# Mutating a helical minibinder against dihydrofolate reductase

The target is dihydrofolate reductase: MTWVGLIWAEARGGVIGAEGGMPWNVPEDLAHFKEKTFGAPVIMGRKTWDSLPARFRPLPGRDNIVVTRQQDWSAEGATRAATVTDAVRGHDRVWIIGGAEIFRLVITDADRLEVTELDLDVSGDAYAPDTTGWRLVDESEWATSRTGIRYRFLGYER

The starting binder has 65 residues: ESKFMKEIREALREPSAPYELKLFVFYVHALEYVLKNAKSEKHAKELEDEFLDIVDEELEELKKR

Co-folded model of the target and the binder:
């Protein structure tokens, strides 16, 4: 039985991405993301993989698994899976890192949500999945990033 | 500025990825770069600070657009 975690950062209103929106930089969340995902495969959708500059693929130090229905898809540094179910098979622990579509597909079967909440107003076109029914079990104090953005870490289980 | 740092700066200007995930990916690569190139703990900190400064600079320039 594979333990499945979802991890993301969101601005107010659940915004997790915007092609035309203002980016944010919270180095403390980058460190948190690295710490949480250390030593486990990361799973992402093909669009998310393709969006990374080629020079910076794969994420080093861990298996990169890309979910796509394209049977002939392959990329150096990635393992293809047809479904999330296939992607998790054979692993003790995995982290889903996005995008929004993959999060929505898997949240009903996940074991933990690791959410970074940013006190930031930005417009966007990608949103976090609905967390209704999840129980908040961990909550950090609010902190201020070196970049001025306020943030906190939330852990959900069910 | 090293070749690695120039590549980071150029990649930050690309409009293609969800920004937070892109920064995470760059940060992990920067730590590997630091591990391979630092001559001391002090030098490692200097290289990491250089990376973080580049990120801050490029975000400030992006905000002006």
């Amino acid at each position: 039985m594979t333990w499945v975690g979802l991890i993301w950062a969101e601005a107010r209103g659940g915004v997790i991405g915007a092609e035309g929106g203002m980016p944010w930089n919270v180095p403390e969340d980058l460190a948190h993301f690295k710490e949480k995902t250390f030593g486990a495969p990361v799973i992402m959708g093909r669009k998310t993989w393709d969006s990374l500059p080629a020079r910076f693929r794969p994420l080093p130090g861990r298996d990169n698994i890309v979910v796509t229905r394209q049977q002939d898809w392959s990329a150096e540094g990635a393992t293809r899976a047809a479904t999330v179910t296939d992607a998790v098979r054979g692993h003790d622990r995995v982290w889903i890192i996005g995008g929004a579509e993959i999060f929505r597909l898997v949240i009903t079967d996940a074991d933990r949500l690791e959410v970074t909440e940013l006190d930031l107003d930005v417009s966007g076109d990608a949103y976090a999945p609905d967390t209704t029914g999840w129980r908040l079990v961990d909550e950090s104090e609010w902190a201020t990033s070196r970049t001025g953005i306020r943030y906190r870490f939330l852990g959900y289980e069910r | 500025e090293s070749k690695f740092m120039k590549e980071i700066r150029e990649a930050l200007r690309e409009p293609s990825a969800p920004y937070e995930l892109k920064l995470f990916v760059f940060y992990v690569h920067a730590l590997e770069y630091v591990l391979k190139n630092a001559k001391s703990e002090k030098h490692a900190k200097e290289l990491e600070d250089e990376f973080l400064d580049i990120v801050d600079e490029e975000l400030e320039e992006l905000k002006k657009r």

The site includes a pocket lined by target W8, L30 and F33, with the acidic D29 among them. Nearby, a target loop presents P53, F56, P58, L59 and P60, while target M22 to N25 and R146 form another edge. All structures and binding outcomes here are computed, with none measured in the lab.

Each design is compared with the reference, meaning the best design so far. Initially that is the starting binder, which has no reliably predicted position on the target.

## E20L

E20L, in binder helix 2, is predicted to be damaging. It exchanges a charged side chain for a hydrophobic one, but neither version docks convincingly, so contacts cannot explain the result.

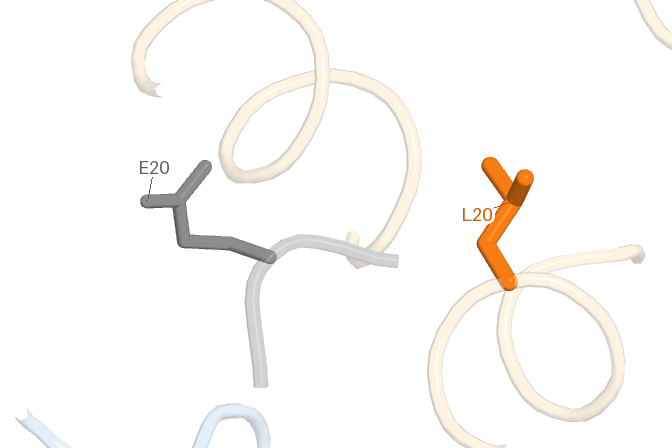
E20L with the old binder overlaid on the new pose, old side chain gray and new orange; target residues, blue in other close-ups, are too distant to draw. The close-ups each come from a single predicted structure, whose polar contacts are dashed; the text goes by what most predictions agree on, which may be fewer bonds.

## Y27F + H29I

Y27F + H29I comes out behind in the prediction. Both mutations remove hydrogen-bonding groups from binder helix 2. The placement stays uncertain, and their effects cannot be separated.

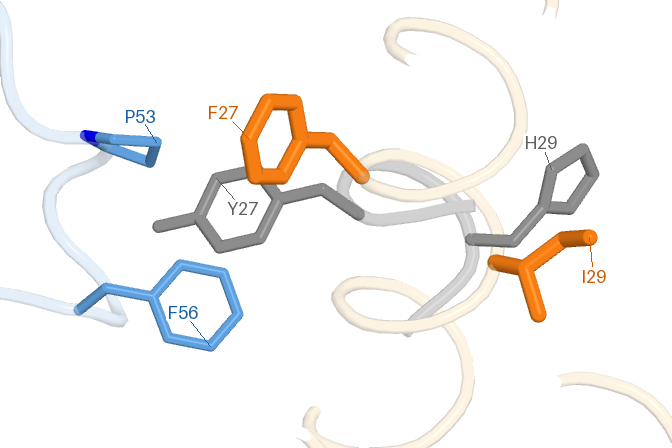
Y27F and H29I with target P53 and F56, the old binder overlaid on the new pose.

## V55H

The prediction puts V55H behind the starting binder. A small branched side chain in helix 3 becomes a larger polar ring, with no dependable pose to interpret before or after.

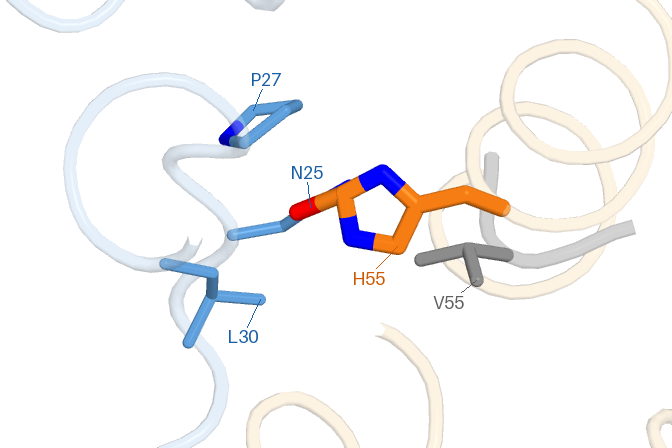
V55H with target N25, P27 and L30.

## H29L

H29L is predicted to be damaging. Leucine generally suits a helix, but replacing this helix 2 histidine leaves the binding geometry unresolved. The starting binder remains the reference.

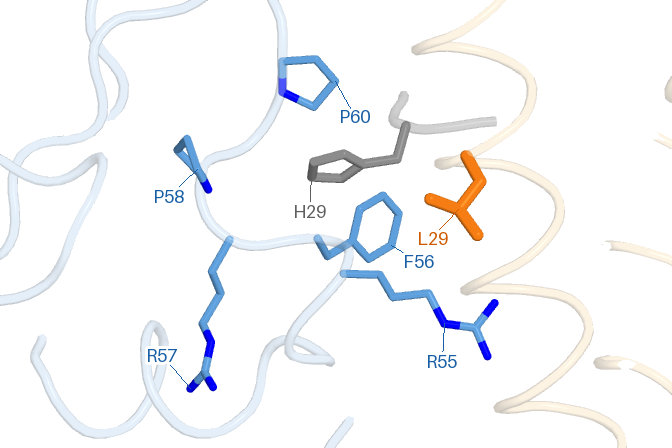
H29L with target R55, F56, R57, P58 and P60.

## F26L

F26L comes out far ahead in the prediction and becomes the reference. The binder now takes a well-defined position, with its L26, in helix 2, resting against target F56.

Leucine keeps the position hydrophobic with less bulk, so it may fit beside the target's ring where phenylalanine could not. That is an inference, since the earlier design offers no trustworthy contacts for comparison.

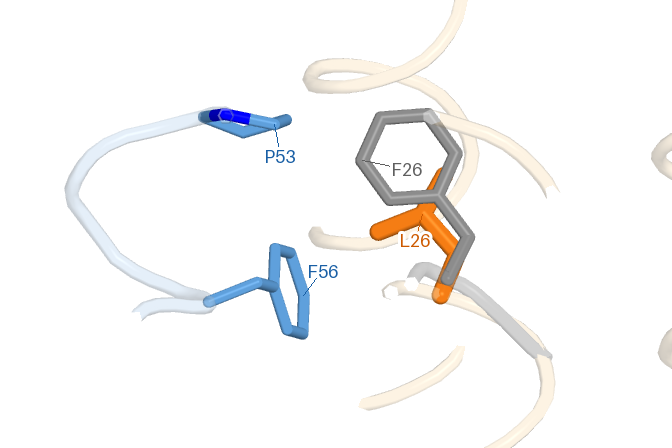
F26L with target P53 and F56.

## L62F

L62F is predicted to be tolerated, with essentially no change, and is not kept. In binder helix 3, L62 touches target P23, whereas F62 lies against target G21 and M22. Binder Y19 also reaches target M22. This edge seems to accept one nonpolar contact about as readily as another.

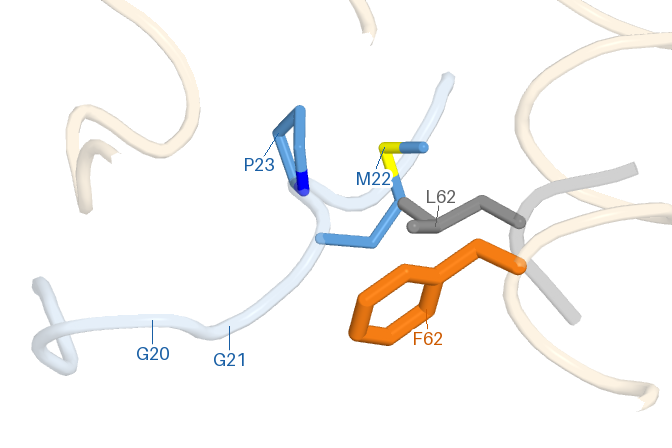
L62F with target G20, G21, M22 and P23.

## Y19R

Y19R falls behind the reference in the prediction. Binder Y19, early in helix 2, sits against target P23, and arginine keeps that contact while adding target M22.

Elsewhere, binder E20 loses its hydrogen bond to target W24, and binder L62 leaves target P23. E20 also moves away from the like charge of target D29, but that relief apparently does not cover the losses. An aromatic ring may also be the better partner for proline.

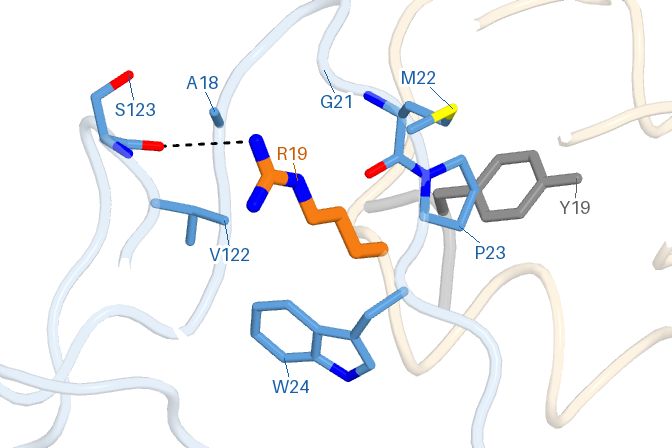
Y19R with nearby target residues, including G21, M22, P23 and W24.

## Y27F + L62V

Together, Y27F + L62V are predicted to be damaging. In helix 2, binder F27 keeps the tyrosine's contacts with target L30 and A31 and adds target K34. Binder V62 still meets target P23.

The contacts do not explain the decline. The missing hydroxyl could matter, as could valine's weaker preference for a helix, but neither mutation is tested alone.

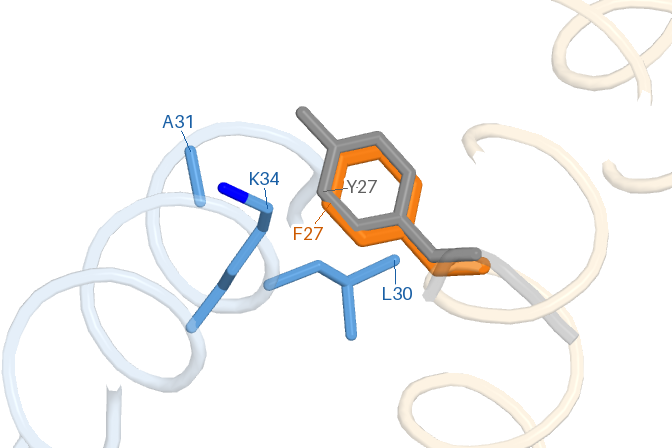
Y27F with target L30, A31 and K34.

## Y19K + V28A

Y19K + V28A, both in helix 2, comes out behind in the prediction. Binder K19 touches target M22 as well as P23, and binder A28 retains the valine's contact with target P60. However, the backbone of binder A17 loses a hydrogen bond to target S51, and binder E32 separates from target P60.

As with Y19R, a long cation may be a poor substitute for the ring, although the smaller side chain at binder position 28 could also be responsible.

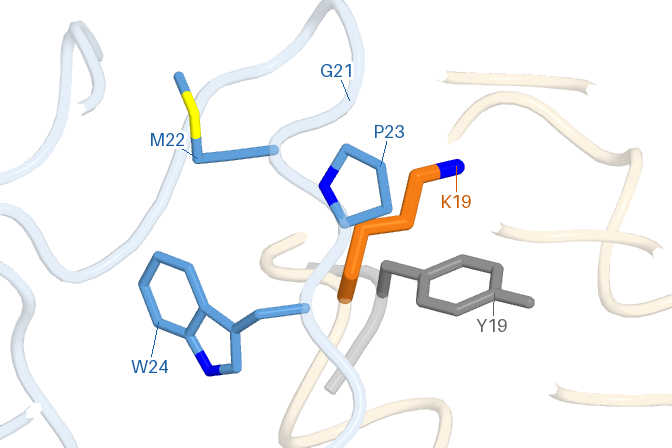
Y19K with target G21, M22, P23 and W24.

## F24R

F24R is predicted to be strongly advantageous and joins F26L in the reference. Binder F24, in helix 2, lies against target F33, K34 and L59. The arginine instead runs along target W8, L30 and F33 and forms a salt bridge with target D29.

Arginine plausibly suits both sides of this pocket's chemistry, offering a hydrocarbon stem to the walls and a positive tip to the acid. Binder V28 also gains contact with target F33. Binder E20 gives up its hydrogen bond to target W24 but no longer sits close to the negative charge of D29.

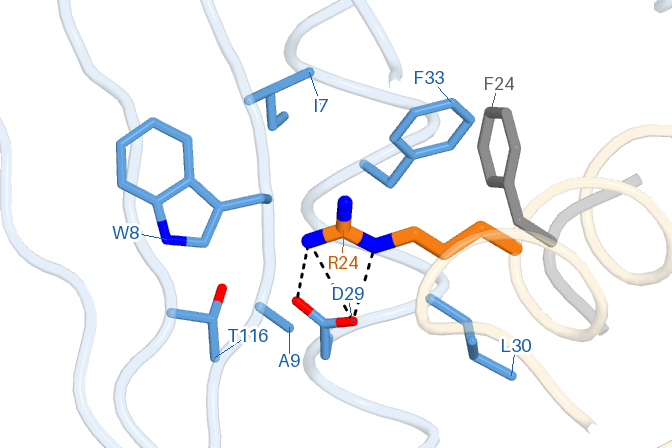
F24R with target I7, W8, A9, D29, L30, F33 and T116.

## I8W

I8W comes out behind in the prediction. Either side chain reaches target F56 from binder helix 1. With tryptophan, though, binder E7 loses contact with target R55 and F56, and binder L21 shifts from target L52 to T48. The large indole seems to displace its neighbors without finding a new partner itself.

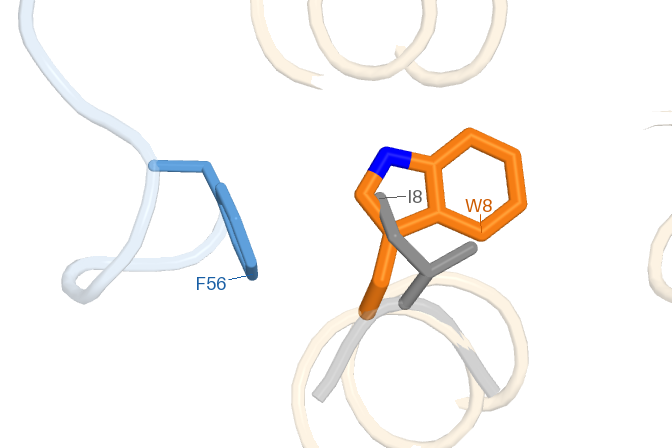
I8W with target F56.

## E20Q + R24N

The helix 2 pair E20Q + R24N is predicted to be damaging. Binder Q20 stays against target W24, adds target A9, and hydrogen-bonds to target W24 and D29. Binder L59 also reaches W24.

Binder N24, however, touches only target F33, giving up target W8, L30 and the salt bridge to D29, while binder L23 loses target L30. Neutral hydrogen bonds probably cannot replace arginine's reach and charge here, though the effect of E20Q alone is unknown.

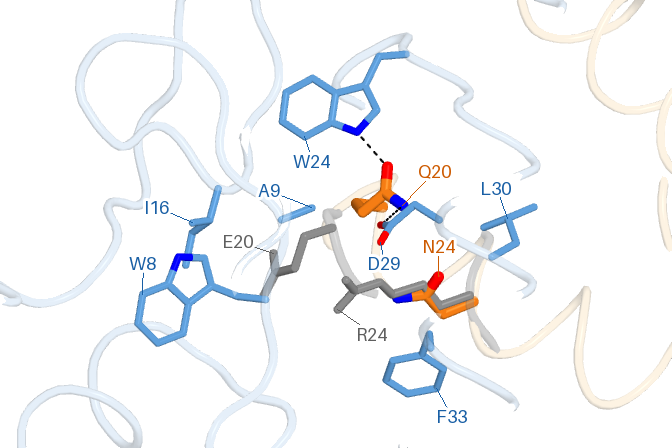
E20Q and R24N with target residues including W8, A9, W24, D29, L30 and F33.

## H29M

H29M lands far behind the reference in the prediction. Binder H29 rests against target F56 and P60 and hydrogen-bonds to the backbone of target F56 and P58. Methionine preserves the nonpolar contacts but loses those bonds, and binder L62 slips off target P23.

The histidine likely anchors the loop by satisfying its backbone polar groups. This agrees with the earlier H29L and H29I-containing designs, although their poses are uncertain.

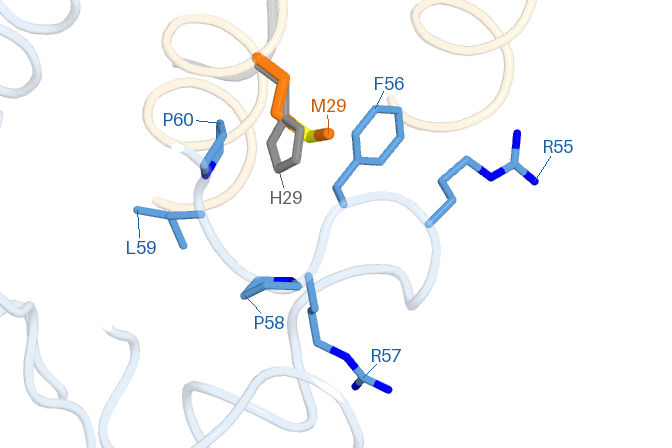
H29M with the target loop from R55 to P60.

## V25Y + D56H

V25Y + D56H is predicted to be damaging. In helix 2, binder Y25 keeps the valine's contacts with target L52 and L59, adds target P58 and I97, and hydrogen-bonds to target N64. Binder V28 gains target L59, and the salt bridge to target R55 passes from binder E10 to E7.

In helix 3, binder D56 hydrogen-bonds to target N25 and pairs with target R146, whereas H56 only grazes N25. Binder D53 loses its salt bridge to R146 too. Disrupting this acidic patch may outweigh the tyrosine's added contacts, but the pair does not isolate either effect.

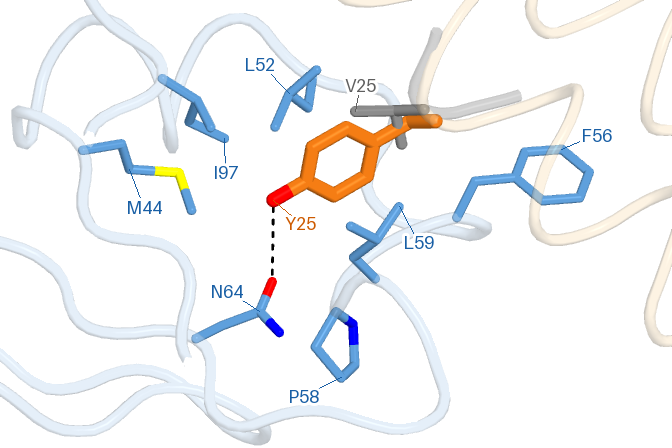
V25Y with target residues including L52, P58, L59, N64 and I97.

## L26W + E32Y

The prediction places L26W + E32Y, both in helix 2, far behind. Binder W26 touches target P53 in addition to F56, and binder Y32 meets target P60 as the glutamate does. Binder Y19 gains target G21 and W24, and binder L62 gains target M22.

Along the opposite loop, binder E7, A11 and L21 lose target F56, P53 and L52, respectively. Crowding by a large ring at binder position 26 would fit the F26L result, though E32Y may contribute.

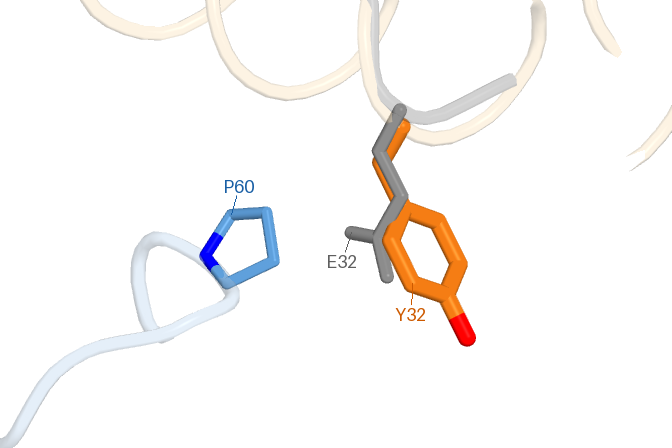
E32Y with target P60.

## P18E + L31S

P18E + L31S is predicted to be advantageous, and both mutations enter the reference. Binder P18, in the loop before helix 2, has no consistent target partner, while E18 touches and hydrogen-bonds to target T48. Within helix 2, binder S31 keeps the leucine's contact with target K34.

The gain comes even though binder L21 loses target L52 and binder E20 again approaches the like charge of target D29. The new hydrogen bond is a plausible cause, but a more flexible loop or the smaller, polar serine could also help.

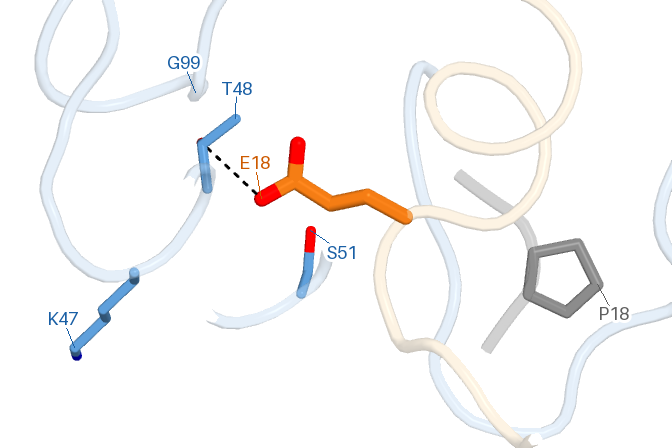
P18E with target K47, T48, S51 and G99, the old binder overlaid on the new pose.

## A11I

A11I comes out behind in the prediction. Alanine and isoleucine both contact target P53 and F56 from binder helix 1, so the contacts give no clear reason. The branched side chain may simply be too bulky for this spot.

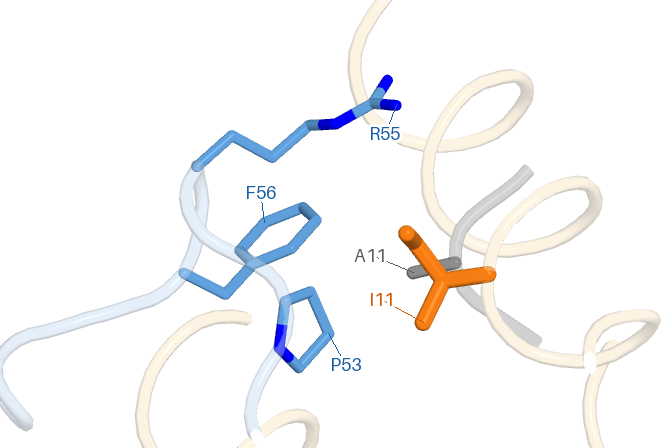
A11I with target P53, R55 and F56.

## The final design and what this target wants

The best design carries F24R + F26L + P18E + L31S: ESKFMKEIREALREPSAEYELKLRVLYVHASEYVLKNAKSEKHAKELEDEFLDIVDEELEELKKR

It comes out far ahead of the starting binder in the prediction, with a confidently modelled interface.

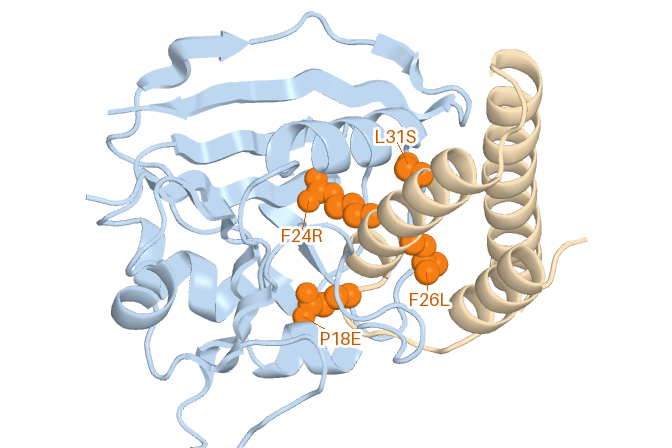
The whole final complex, with the target pale blue, the binder pale orange and side chains that differ from the start as orange spheres.

The predictions favor an interface built around binder helix 2. The clearest preferences are arginine at 24 to reach target D29 through a hydrophobic pocket, leucine rather than a large aromatic at 26 beside target F56, and histidine at 29 to bond with the backbone of target F56 and P58.

Paired mutations give less certain support for glutamate at binder 18 near target T48, serine at binder 31, and tyrosine at binder 27. The same caution applies to keeping binder D53 and D56 acidic opposite target R146. Binder position 62 accepts either leucine or phenylalanine.

The predictions disfavor extra bulk at binder positions 8 and 11, a cation replacing binder Y19 against target P23, and nonpolar replacements for binder H29. Several designs that fall behind add contacts at the mutated residue while losing others elsewhere, so the favored side chain is generally one that matches its partner's size and polarity while leaving the key surrounding interactions in place.